# Mutating a nanobody against a bacterial GIY-YIG domain-containing protein

A leucine set among acidic residues on a helix marks the site on our target, a bacterial GIY-YIG domain-containing protein. The binder is a nanobody. All structures and shifts in binding here are computed, and none has been checked by experiment.

Target sequence: MNRKKELKEQYRQLKPEMGVFMIRSNRNNKCLIEGTLRLNATINRVKFQLDFGSYPNRELQKEWKEYGEANFTFRILENLEYEKDETKTDYSDELELLQMDWEERMAKQDFEFYMK

Starting nanobody: QVQLVETGGGLVQPGGSLRLSCTASGFTLEDFLMNWVRQAPGKGLEWLSGISPDGGRQYYADSVKGRFTISRDNAKNTLYLQMNSLQPDDTAVYFCAKARIRDLLRGRRSPDGIWGQGTQVTVSS

Structure prediction before any mutation:
């Protein structure tokens, strides 16, 4: 009985890393920045979608097909730490704000963004 | 000569309301995402709310969501925080800030930010 409770508690403590990542073109000054609750899973999904031809950002999808994966860099820009209050599960506002903060910084460095 | 000035603080009873104002001089607010933060006695900085440059998106910490409303009037170069249902735990010095979100979310005051001197809010019976 206590073992099943311990395993459920250990699982709750295994929280995926969340934060903001960037996809940067090596061929031009364009990038895409995204905040997400699941950094690794989202990056893997995006790569699958770009390879398969199903990524929703049409401009990035087109350049991925044209230039190929070797011409893009994926970088985790920043992790966002979970709060101590384990009942908090919705970090969408914080992730969106952090994404906007990074977008502003990259725009000041003359990056352009992949837009629909 | 860049400056942010907060006003509207004061003493209020639990359940009461206050409206804070923050007026910028020496720079134009409408170019920037702006924030409210607070510092309770003996505590670190707590980010409360942010608002996009055009006012179209507002963001709130869970501790104030549903009770506080951020707004801006870019023509008056002024940021606002409407605070309702105030409780003793809301007692703090309140600041408006133009600063890095990454620092604000971590309770830090970055040296390259623009901060006001703050306005005291005291919630007490």
């Amino acid at each position: 009985m206590n073992r099943k409770k311990e395993l459920k508690e250990q699982y709750r403590q295994l929280k995926p890393e969340m934060g903001v990542f960037m996809i940067r073109s090596n061929r031009n000054n364009k990038c895409l920045i995204e905040g997400t609750l699941r950094l690794n899973a989202t990056i893997n999904r995006v790569k699958f979608q770009l390879d398969f031809g199903s990524y929703p950002n049409r401009e990035l999808q087109k350049e991925w097909k044209e230039y190929g994966e070797a011409n893009f860099t994926f970088r985790i820009l920043e992790n966002l730490e979970y709060e101590k209050d384990e009942t908090k599960t919705d970090y969408s506002d914080e992730l969106e704000l952090l994404q906007m903060d990074w977008e502003e910084r990259m725009a000041k460095q003359d990056f352009e963004f992949y837009m629909k | 000569q860049v400056q942010l000035v907060e006003t509207g603080g004061g003493l209020v009873q639990p359940g009461g309301s206050l409206r804070l104002s923050c007026t910028a001089s020496g720079f134009t607010l409408e170019d920037f995402l702006m924030n409210w933060v607070r510092q309770a006695p003996g505590k670190g900085l707590e980010w409360l709310s942010g608002i996009s440059p055009d006012g179209g998106r507002q963001y709130y910490a869970d501790s104030v969501k549903g009770r506080f409303t951020i707004s801006r009037d870019n023509a008056k170069n002024t940021l606002y925080l409407q605070m309702n249902s105030l409780q003793p735990d809301d007692t703090a010095v309140y600041f408006c800030a133009k600063a890095r979100i990454r620092d604000l979310l971590r309770g830090r005051r970055s040296p390259d930010g623009i901060w006001g001197q703050g306005t005291q809010v005291t919630v007490s019976s």

That leucine is target L97. Residues belong to the binder unless marked as the target's. Each mutant is built from and compared with the working design, the best so far.

## Mutant 1

Q: In CDR3, R102 forms a salt bridge with target E78, and L105 rests against target E94. What do R102L and L105V do?

A: The mutant is less likely to bind, by the model. It has no reliable pose, so lost charge pairing and shorter reach are only possible reasons.

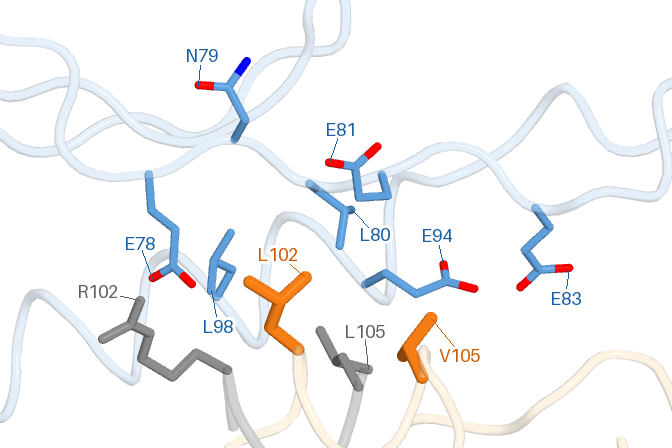
R102L and L105V near target E78 and E94, with old side chains gray, new ones orange and target residues blue. In every panel, a dashed line is a polar contact in that particular model; a bond that most other predictions lack is treated as absent in the text.

## Mutant 2

Q: I101 lies against target L97, L98 and D101, and L105 against target E94. What follows from I101L with L105Q?

A: Predicted binding becomes far less likely, and the placement is uncertain. Altered branching at 101 or added polarity at 105 may disturb the fit.

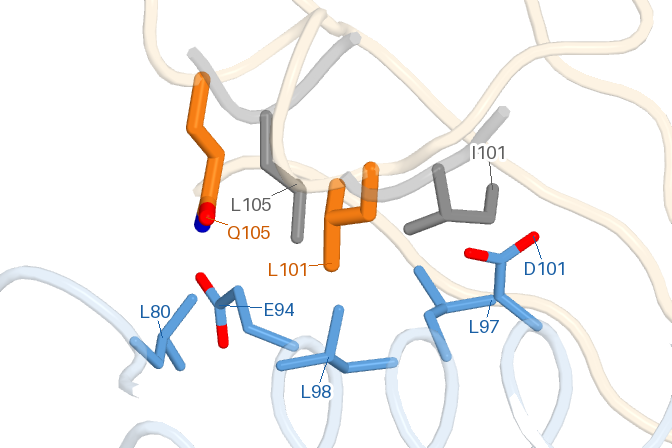
I101L and L105Q beside target E94, L97, L98 and D101.

## Mutant 3

Q: In CDR2, R57 pairs with target E96. Y59 hydrogen-bonds to that glutamate and covers target D93, L97 and M100. How does R57H with Y59H fare?

A: The model finds binding far less likely and settles on no pose. Histidines, shorter and mostly neutral, probably cannot reproduce those contacts.

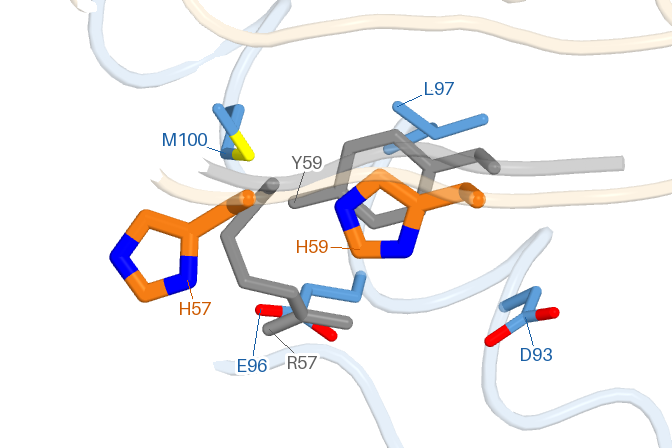
R57H and Y59H beside target D93, E96, L97 and M100.

## Mutant 4

Q: R57H and Y59L replace the same two partners of target E96. What happens?

A: This mutant is also far less likely to bind, by the model, and lacks a dependable pose. Leucine cannot supply tyrosine's hydrogen bond, though the shared R57H could explain both results.

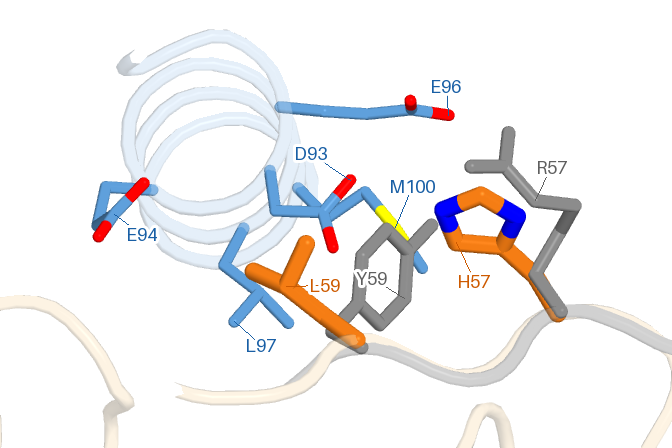
R57H and Y59L, overlaid on the working design's pose, near target E96 and L97.

## Mutant 5

Q: Y59 spans the helix around target E96, while L105 meets target E94. What about Y59H with L105K?

A: Computed binding is far less likely. No trustworthy pose shows whether lysine reaches the glutamate, and either mutation could cost packing.

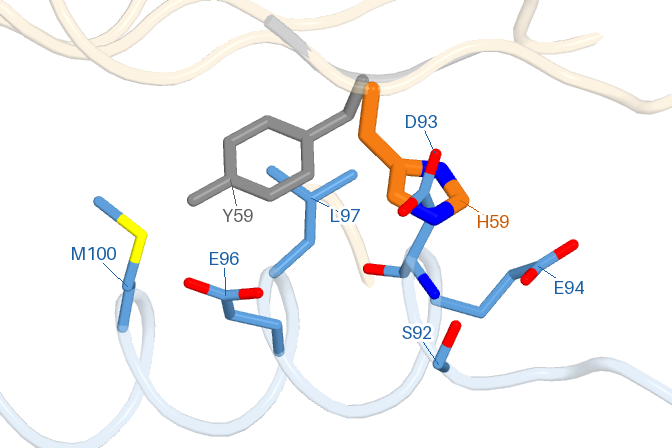
Y59H, overlaid on the working design's pose, near target D93, E96 and L97.

## Mutant 6

Q: What does R57M alone do to the design, given arginine's salt bridge with target E96?

A: By the model, it is far less likely to bind, with no clear placement. Methionine is long but uncharged, which suggests that arginine's charged tip matters.

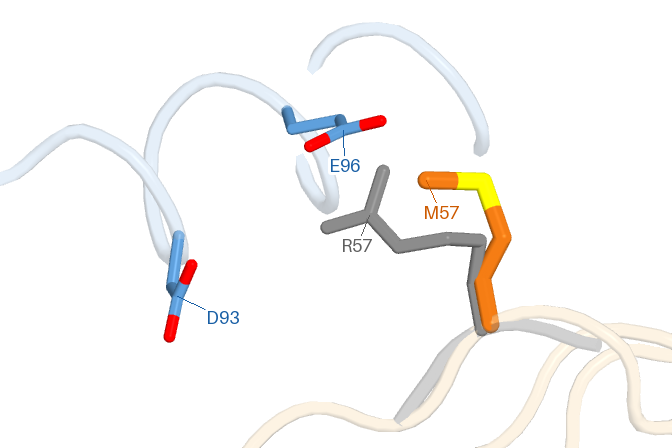
R57M near target D93 and E96.

## Mutant 7

Q: I101 touches target L97, L98 and D101, with a backbone hydrogen bond to the last. What does I101F do?

A: The mutant is more likely to bind, by the model, and becomes the working design. F101 keeps the bond and meets target E94 and L97. K98 gains a salt bridge to target E104, and R102 a backbone bond to target D101. These gains may outweigh Y59 leaving target M100 and L105 leaving target E94.

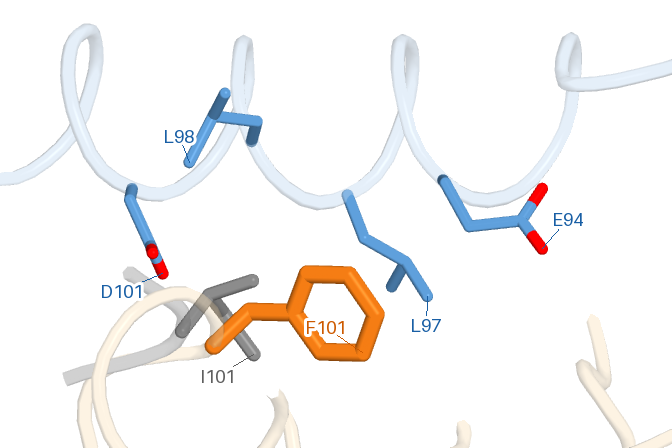
I101F among target E94, L97, L98 and D101.

## Mutant 8

Q: R100 sits near the like-charged target R105, and F101 contacts target E94, L97 and D101. What comes of R100G with F101S?

A: Predicted binding is about as likely as before, so the working design stays. S101 touches target L97, G100 grazes target D101, and salt bridges shift elsewhere. Relieved repulsion may offset the lost ring.

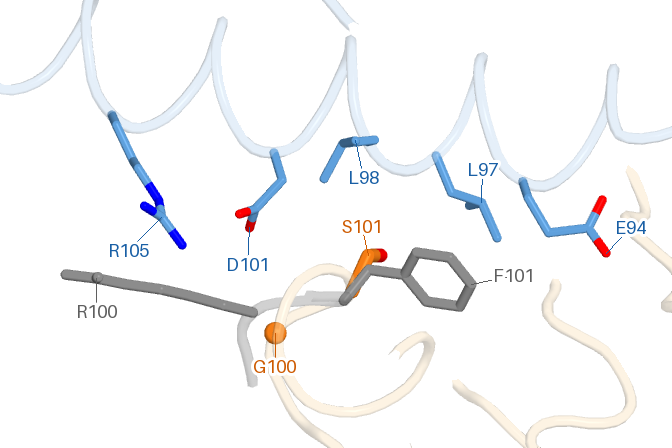
R100G and F101S near target L97, D101 and R105.

## Mutant 9

Q: L33 in CDR1 contacts target L97 and M100. How does L33I compare?

A: The model rates it less likely to bind. I33 retains only target M100, and the K98 salt bridge disappears. Branching nearer the backbone probably keeps it from reaching target L97.

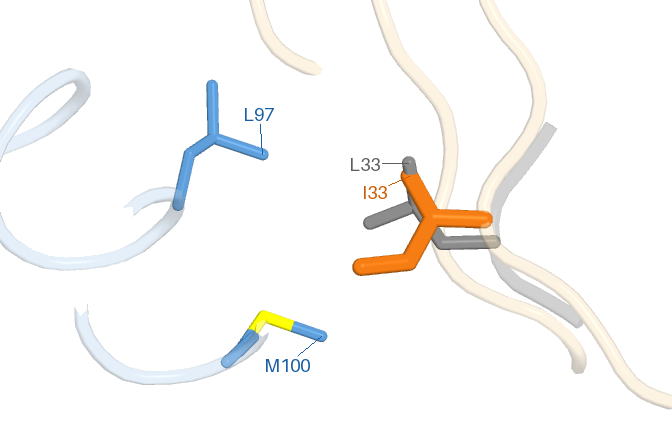
L33I beside target L97 and M100.

## Mutant 10

Q: K98 pairs with target E104 but lies near target K108. What does the charge reversal K98E do?

A: Binding is less likely, by the model. E98 finds no lasting partner, apparently giving up one salt bridge without making another.

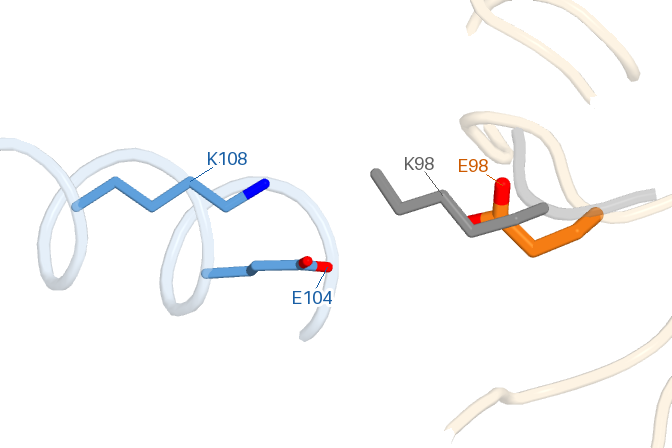
K98E near target E104 and K108.

## Mutant 11

Q: F32 in CDR1 has no regular target contact, while F101 meets target E94, L97 and D101. What follows from F32N with F101L?

A: The pair is predicted to be far less likely to bind, and its pose is unresolved. Leucine may fit poorly at 101, as suspected in mutant 2, or F32 may support the loops.

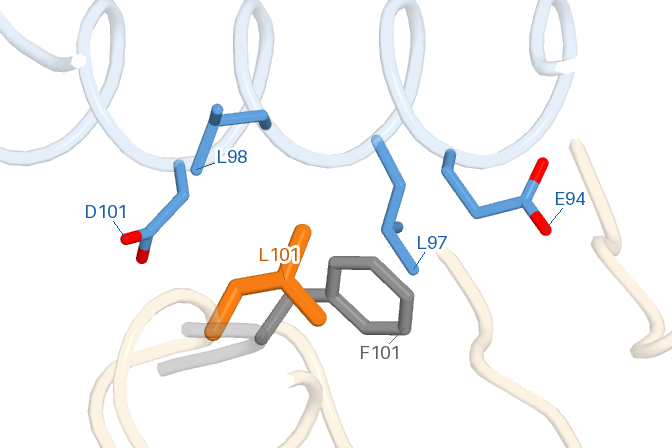
F101L among target E94, L97, L98 and D101.

## Mutant 12

Q: K98 bridges to target E104, and L105 just brushes target L80. How does K98N with L105F fare?

A: Modelled binding is far less likely. N98 loses contact, although F105 lies against target L80 and E94, and R106 gains bonds to target N79 and E81. Losing lysine may contribute, but the contacts do not explain so large a drop.

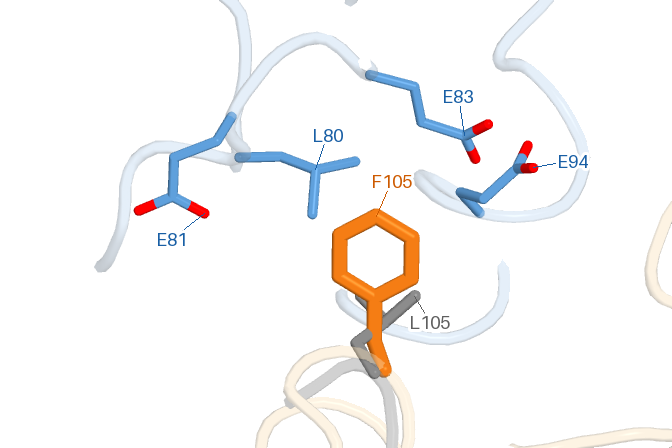
L105F near target L80, E81 and E94.

## Mutant 13

Q: R102 pairs with target E78, bonds through its backbone to target D101 and sits near target R105. What does R102D do?

A: It leaves the design less likely to bind, by the model. D102 keeps the backbone bond and pairs with target R105, but repulsion from nearby target E78 and D101 plausibly outweighs that gain.

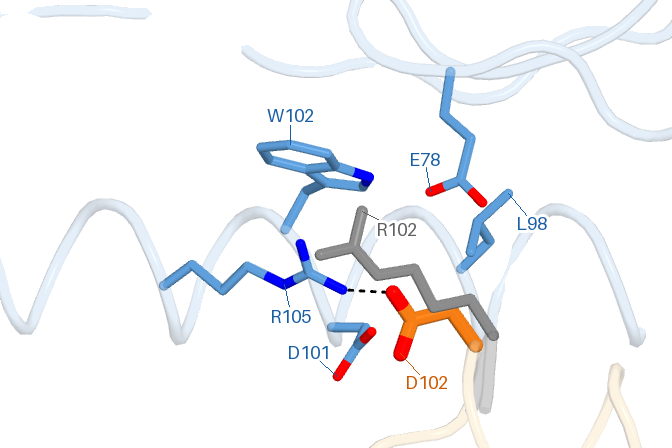
R102D among target E78, D101 and R105.

## Mutant 14

Q: Q58 in CDR2 has no stable target contact, and F101 touches target E94, L97 and D101. What about Q58T with F101V?

A: The model favors this mutant as more likely to bind, and both mutations carry forward. V101 nestles against target L97, L98 and D101, while T58 skims target D93. Y59 regains target M100, L33 bonds through its backbone to target E104, and K65 pairs with target D93, though Y59, K98 and R102 each lose a polar bond. Compact valine may improve the seating, but neither mutation is tested alone.

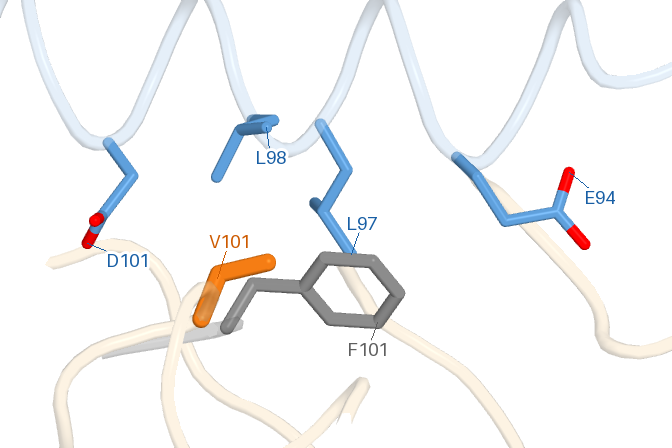
F101V among target E94, L97, L98 and D101.

## Mutant 15

Q: R57 now only grazes target E96, while R102 still pairs with target E78. What do R57Y and R102Y do?

A: They make predicted binding far less likely, leaving no credible pose. Trading two positive charges for bulky rings probably suits this acidic surface poorly.

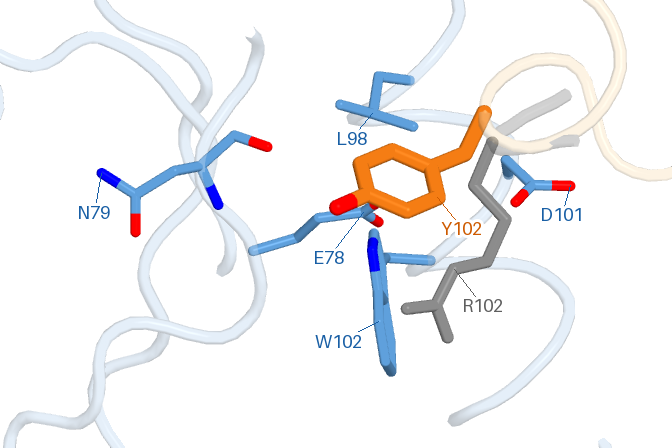
R102Y, overlaid on the working design's pose, near target E78, D101 and W102.

## Mutant 16

Q: P53 in CDR2 lightly touches target M100 and E104, and R102 bridges to target E78. What comes of P53R with R102A?

A: The result is more likely to bind, by the model, and becomes the working design. R53 lies against target E104, A102 against target E78 and D62 against target K88, while R100 loses its salt bridge to target D101. The new CDR2 contact may help, although the mutations are not separated. A salt bridge at 102 appears dispensable here.

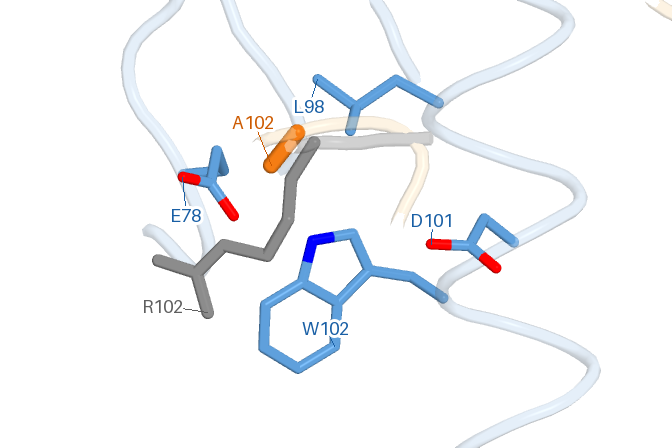
R102A near target E78, L98, D101 and W102.

## Mutant 17

Q: R53 contacts target E104, and A102 contacts target E78. How does R53Y with A102R compare?

A: By the model, binding is far less likely. The R100 and R102 salt bridges return, but Y53 scarcely reaches target M100 and E104, and S52 and R57 slip off target M100. Loosened CDR2 packing seems to cost more than the bridges repay.

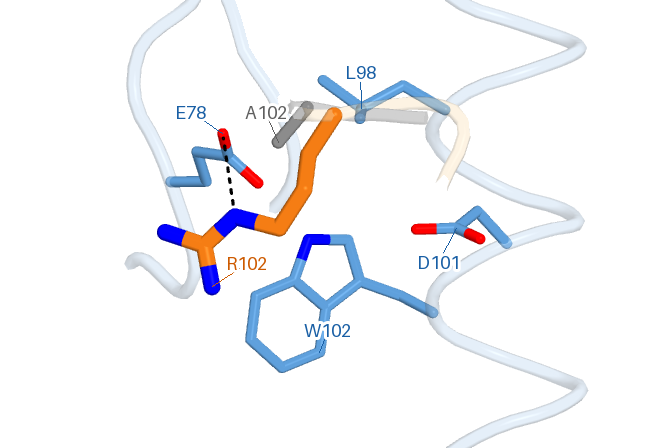
A102R near target E78, L98, D101 and W102.

## What this target wants

The best design is mutant 16, carrying P53R, Q58T, I101V and R102A relative to the start. It is far more likely to bind than the starting nanobody, by the model, and its interface is confidently predicted.

Final nanobody: QVQLVETGGGLVQPGGSLRLSCTASGFTLEDFLMNWVRQAPGKGLEWLSGISRDGGRTYYADSVKGRFTISRDNAKNTLYLQMNSLQPDDTAVYFCAKARVADLLRGRRSPDGIWGQGTQVTVSS

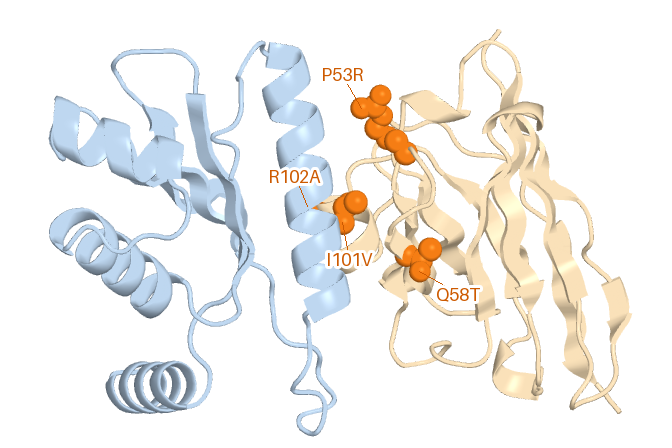
The final complex, with the target pale blue, the binder pale orange and side chains that differ from the start as orange spheres.

The predictions favor hydrophobic cover for target L97, L98 and M100, supplied by L33, W47, Y59 and V101. Position 101 accommodates several sizes, with compact valine in the best design. Arginine is favored at 57, as is arginine at 53 combined with alanine at 102.

Around this core, the favored design matches charges: K65 with target D93, R106 with target E78 and E81, and D62 with target K88, though these positions are never mutated.

The predictions disfavor isoleucine at 33, methionine at 57 and acids at 98 or 102. Leucine at 101, tyrosine at 53 and replacements for Y59 or L105 also fare poorly, but are tried only alongside other mutations, so those cautions are less certain.